A nanobody against a DUF4168 domain-containing protein

The target was a DUF4168 domain-containing protein from Bacteroidota, possibly just one domain of it.

Target sequence: MKKNISLLLLALICMTALQAQESMAEQQARLDSSQRVLMKDSLQMTDAQVDTVFAIRNRHWEAIAAVRANSTITVAQQQEQFEMLKQETYAAMRTALGTTLFDRYTQLISSRAQRRNNANAAAPLTGANN

Starting nanobody sequence: QVQLVESGGGLVQAGGSLRLSCAASGLTSSFRLMGWFRQAPGKEREFVAAIASDGRTAYADSVKGRFTISRDNSKNTQYLQMNSLKPEDTAVYYCAAVLFGNSLRPEFFAYWGQGTQVTVSS

This is the structural model for those sequences.
Amino acid sequence: MKKNISLLLLALICMTALQAQESMAEQQARLDSSQRVLMKDSLQMTDAQVDTVFAIRNRHWEAIAAVRANSTITVAQQQEQFEMLKQETYAAMRTALGTTLFDRYTQLISSRAQRRNNANAAAPLTGANN
Amino acid sequence: QVQLVESGGGLVQAGGSLRLSCAASGLTSSFRLMGWFRQAPGKEREFVAAIASDGRTAYADSVKGRFTISRDNSKNTQYLQMNSLKPEDTAVYYCAAVLFGNSLRPEFFAYWGQGTQVTVSS
């Protein structure tokens, strides 16, 4: 493999890695768009309320990643922290949405009975429902 | 304490099939998304497939049409049916779960199994 062939292979590898990163970002954006439609249409949330839910979710995800990256704690301590983060996230959601809307939100995104409404969305993420 | 346990890995010839299982125990919380990642030697862990609690699925482009993920809530178990296996599918397959939201990024999955080896001979 000579210099020019190696540079072409490197460029191809870099372009492939960029495409893979964009594909994951595109998939995440598609999931978020589908969830936005669901929250607005089924729960009558405003765009501002949906933005707040996503911000709380993103903080939760970053906190999970930080706990997993902490090599100074045991698996049991890690799982205890995950439960604390879950409770903190639910509390933040309840404060932001109020109790009634929070209850409807958690039921909608957790229930298998809600799947038929989600499956009819234009999003390509569909599940088998039997 | 939550535990995810994979089973069903093994050695198979190219073109063959395997079915992986992932059983969850110690459920103190509901999982929004369960899924599979894989890691080949010297490579980073990559997304394979996921299924949400409402049955919605997602697949990596490299496995679409060959792999099918499913979920049996009565057994707290998810399955990955892998058909038309190729040598490049050789990896350790990890079951994982997201506590909140629908993420496809491995760093946001809270719980992970220990992995099961899948080897596809050419």

All structures and binding outcomes here are computed predictions, untested by experiment.

The first mutant was F100→E, in the binder's CDR3 (numbering is sequential along each chain). F100 lay against target R57, H60, T89, Y90, M93 and Y105, with a backbone hydrogen bond to W61. Predicted binding was essentially unaffected, and the starting design was kept. In a shifted pose, the glutamate retained most of the packing, formed a salt bridge with R57 and hydrogen-bonded to Y105. These polar contacts may have made up for the lost ring.

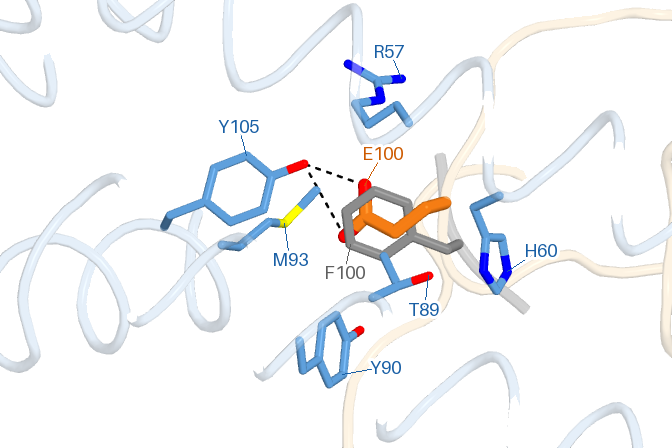
F100→E near target R57, H60, Y90 and Y105, with the old side chain gray, the new one orange and target residues blue. Here and below, any dashes link polar atoms that lie close in one sampled model; only those that persist from model to model count as bonds in the text.

F100→Y + F108→L changed that same phenylalanine and another in CDR3, which rested on target W61, E62 and A65. The predicted verdict was a severely impaired binder. The tyrosine hydrogen-bonded to target Y105 instead of packing against it, and the leucine did not reach E62. Binder L99 also lost target F82. Both substitutions looked conservative, and the cost could not be assigned to either.

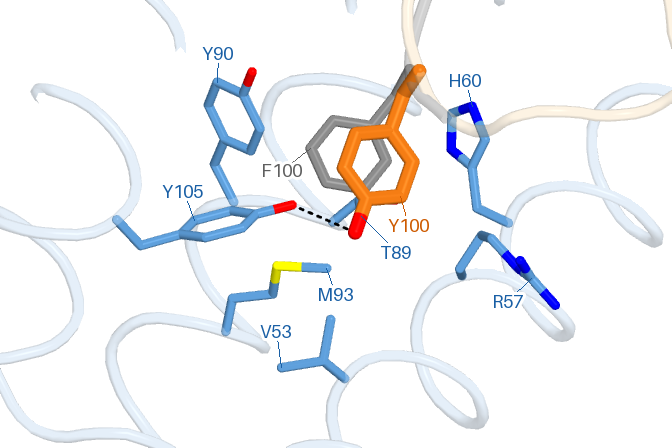
F100→Y among target R57, H60, T89, Y90, M93 and Y105.

G101→N + S103→L altered two small CDR3 residues. G101 grazed target R57 and W61, while S103 sat against W61. Modelling suggested that the pair greatly hindered recognition of the target. No reliable pose emerged. Glycine permits backbone angles that other residues resist, so the loop may have been strained, or the larger side chains may have lacked room.

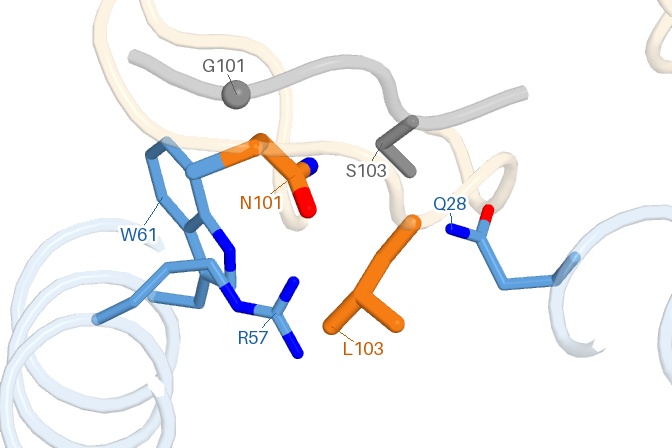
G101→N + S103→L with target Q28, R57 and W61.

A110→M + Y111→R lay at the end of CDR3. A110 touched target I64 and F82 and hydrogen-bonded through its backbone to R68, while Y111 leaned on Q79 and F82. Set against the best design so far, the mutant was far inferior in predicted binding. It could not be placed with confidence. Disturbing two partners of F82 at once, one by replacing a ring with a charge, was a plausible cause.

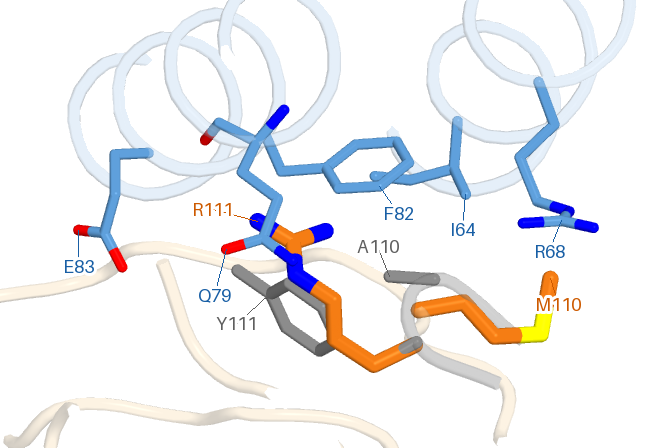
A110→M + Y111→R laid onto the earlier pose, with target I64, R68, Q79 and F82.

R56→L + F109→D spanned two loops. R56, in CDR2, hydrogen-bonded to target S34 and touched L125, while F109, in CDR3, only brushed I64 and R68. Honestly, this looked like a large step backward in predicted binding. No dependable complex was obtained. A leucine side chain cannot make the bond to S34, and F109 may have supported its own loop, but the two effects were not separated.

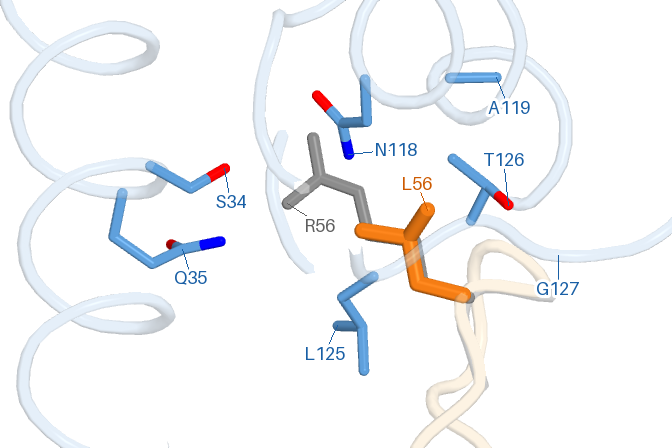
R56→L laid onto the earlier pose, with target S34, Q35 and L125.

V98→Y enlarged a CDR3 residue that made only glancing contact with target W61. Predicted binding suffered badly. The tyrosine packed against target H60 and W61 and hydrogen-bonded to W61, but the pose moved. Binder L99 lost target F82, F100 lost Y105, and S29 lost its hydrogen bond to E83. The added bulk seemed to win local contacts by displacing its neighbors.

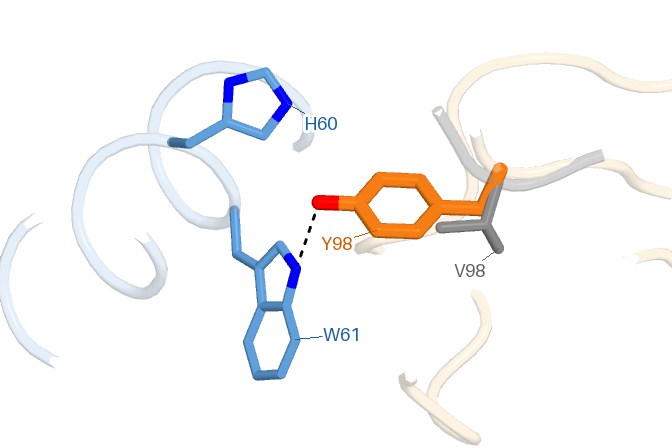
V98→Y beside target H60 and W61.

L99→R replaced the CDR3 leucine that nestled against target F82 and K86. The prediction was of a much weaker binder. No trustworthy pose was found. The site probably needed a nonpolar side chain against the F82 ring, and a positive charge beside K86 may have added to the trouble.

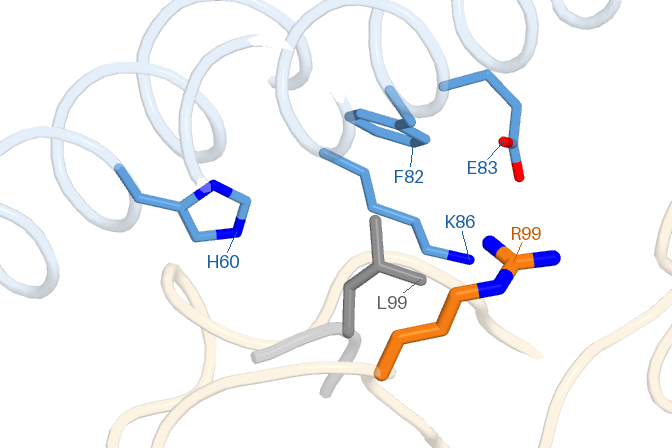
L99→R laid onto the earlier pose, with target H60, F82, E83 and K86.

R32→N + F100→S shortened two side chains. R32, in CDR1, touched target I109 and S110 and hydrogen-bonded to the I109 backbone, while F100 occupied the pocket around R57 and Y90. The model suggested that recognition was sharply reduced. It gave no convincing placement. Unlike glutamate, serine was probably too short to line that pocket, although the loss of R32 could also have been responsible.

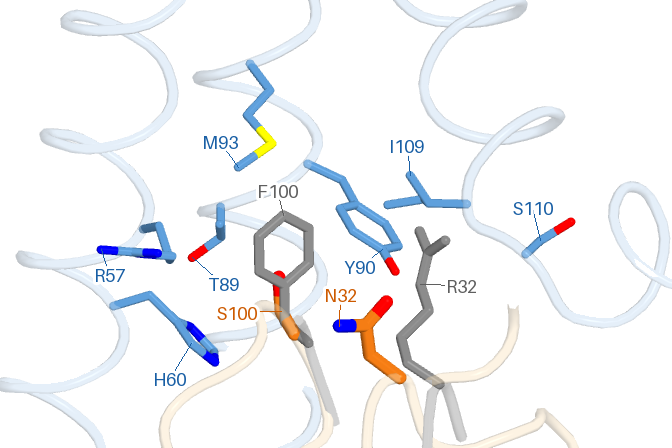
R32→N + F100→S with target R57, H60, Y90, I109 and S110.

F108→W put a larger ring where phenylalanine had covered target W61, E62 and A65. Compared with the best design so far, its predicted binding was inferior. The tryptophan still packed on W61 and hydrogen-bonded to its backbone, but gave up E62 and A65. Binder S29 also lost target E83, and F100 lost Y105. The double ring may have been too large to sit well on this helix.

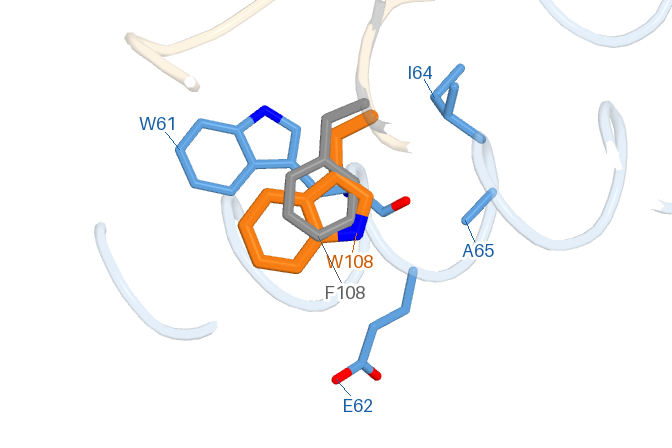
F108→W near target W61, E62, I64 and A65.

In D54→W + A110→Q, the CDR2 aspartate had only skimmed target S111 and R115, while the alanine sat against I64 and F82. In predicted binding, this mutant looked like a wash, and it was not kept. In a shifted pose, the tryptophan packed against target L31, Q35 and I109 and hydrogen-bonded to S34 and R116. The glutamine retained the alanine's packing, but the backbone bonds from binder positions 110 and 100 to target R68 and W61 disappeared. Gains and losses may have cancelled.

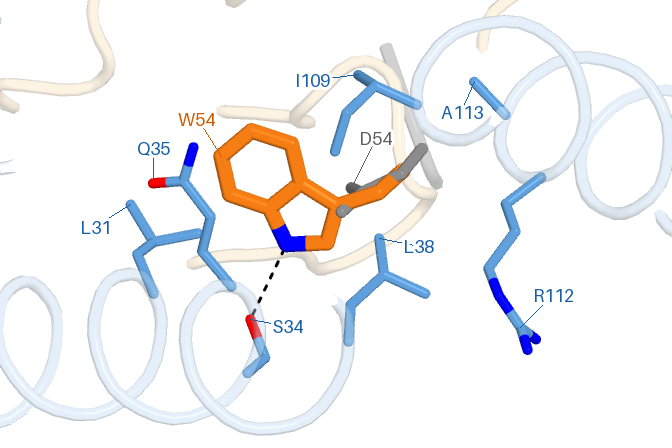
D54→W near target L31, S34, Q35 and I109, with the old binder laid onto the new pose.

E107→R reversed the charge of a CDR3 residue that rested on target A65. Predicted binding improved, and this mutant became the best design so far. The arginine formed a salt bridge with target E62, and binder S29 switched its hydrogen bond from target E83 to K86. Replacing an acid near E62 with a complementary charge was the likely reason for the gain.

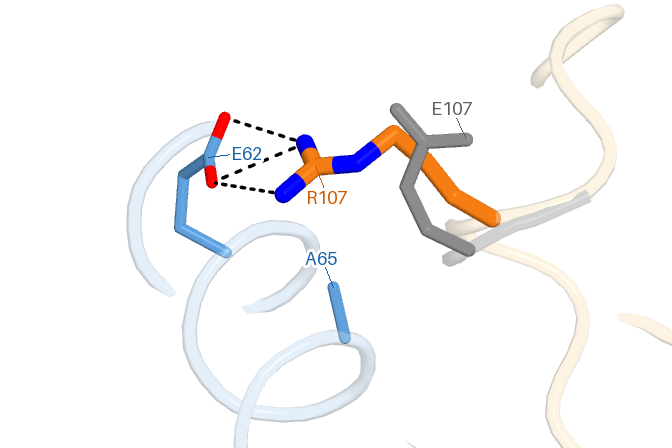
E107→R with target E62 and A65.

L99→Q, made with R107 in place, changed the leucine that now packed only against target F82. The computed verdict was a heavily impaired binder. No credible pose was found. Glutamine is neutral and close to leucine in size, so its failure alongside arginine pointed to a need for hydrophobic contact here, beyond simply avoiding charge.

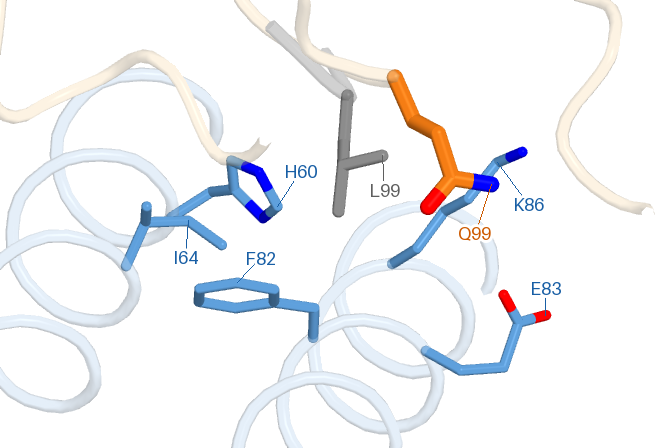
L99→Q laid onto the earlier pose, with target I64, F82 and K86.

G55→L + F109→K replaced a CDR2 glycine whose backbone hydrogen-bonded to target Q114, and the phenylalanine at the fringe of I64 and R68. Modelling indicated that the pair strongly hindered recognition. The binder found no reliable position. Leucine may have distorted the CDR2 turn. Both mutants with a charge at binder position 109 had now fared badly, hinting at a structural role for the ring, though each carried another substitution.

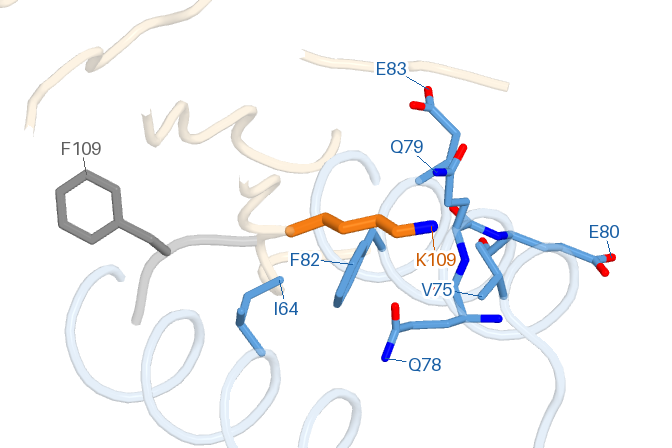
F109→K laid onto the earlier pose, with target I64, Q79 and F82.

P106→W + A110→W added two large rings to CDR3. P106 had scarcely met target M24, while A110 was tucked against I64 and F82. Beside the best design so far, predicted binding was far inferior. The complex could not be modelled with confidence. Losing the proline's rigidity or crowding the alanine's site could each have accounted for this.

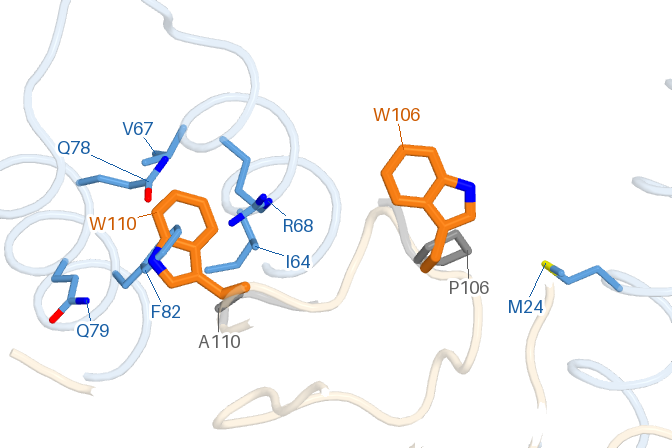
P106→W + A110→W laid onto the earlier pose, with target M24, I64, R68 and F82.

A58→N + F108→H combined a CDR2 position just within reach of target L31 with the ring lying on W61, E62 and A65. This looked like a real improvement in predicted binding, and both substitutions were carried forward with R107. The asparagine still hardly touched L31, and the histidine packed only on W61. As the pose shifted, binder L99 regained target K86 and R107 settled against A65, while L104 lost its packing on Q28. A smaller ring may have let CDR3 seat better, but neither substitution was tried alone.

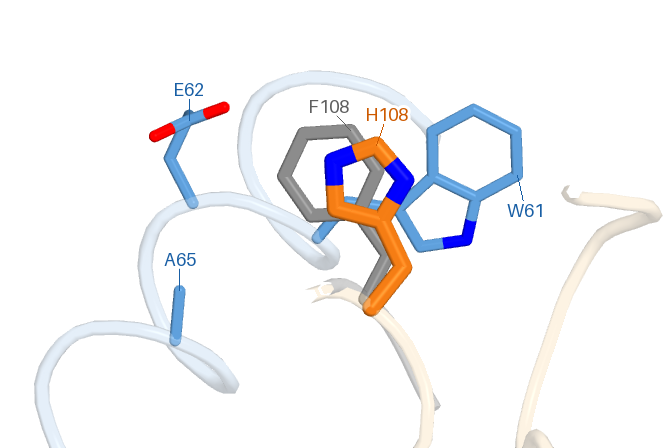
F108→H with target W61, E62 and A65.

A110→V added two methyl groups to the alanine that met target I64 and F82 and bonded through its backbone to R68. Predicted binding suffered greatly. The valine kept both packing partners, but the binder adopted a different pose, with that backbone bond going to target K86. Since the longer glutamine had been tolerated in a double mutant, branching next to the backbone was a likelier problem than size alone.

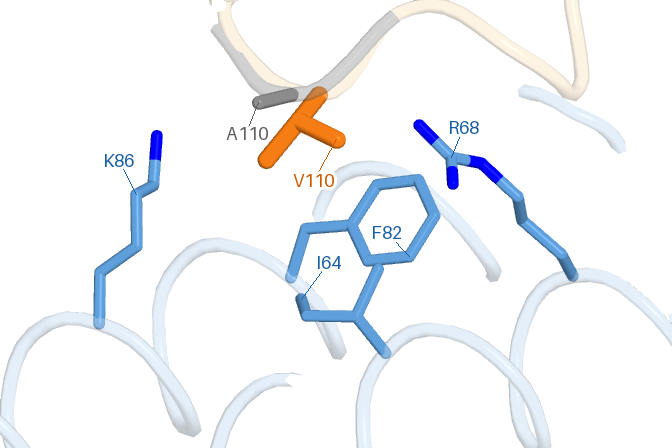
A110→V with target I64, R68, F82 and K86, the old binder laid onto the new pose.

The best design overall was A58→N + E107→R + F108→H. Its interface was modelled with confidence, and its predicted binding was far better than that of the starting nanobody.

Final sequence: QVQLVESGGGLVQAGGSLRLSCAASGLTSSFRLMGWFRQAPGKEREFVAAIASDGRTNYADSVKGRFTISRDNSKNTQYLQMNSLKPEDTAVYYCAAVLFGNSLRPRHFAYWGQGTQVTVSS

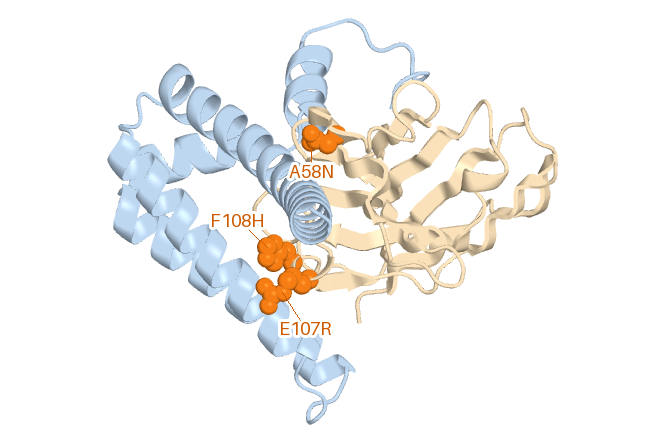
The final complex, with the target pale blue, the binder pale orange and the side chains that differ from the start as orange spheres.

The predictions favored a binder whose CDR3 carried most of the interface across the target's helices. Around target F82, they favored hydrophobic leucine at binder position 99 and alanine at 110, with Y111 alongside. The pocket formed by target R57, H60, T89, Y90, M93 and Y105 took phenylalanine at binder position 100, or about equally a glutamate paired with R57. Target E62 called for a positive partner at binder position 107, the clearest single gain. Against target W61, binder position 108 did best with the compact ring of histidine, at least together with N58. Hydrogen bonds from CDR1 to target E83 and K86, and from CDR2 to S34, I109 and S111, rounded out the interface.

The predictions disfavored polar or charged side chains at binder position 99, larger rings at 98 and 108, and valine at 110. Replacing binder G55, G101, P106 or F109 also went badly, though only ever in double mutants. Extra contacts at one residue were not enough when the rest of CDR3 lost its hold.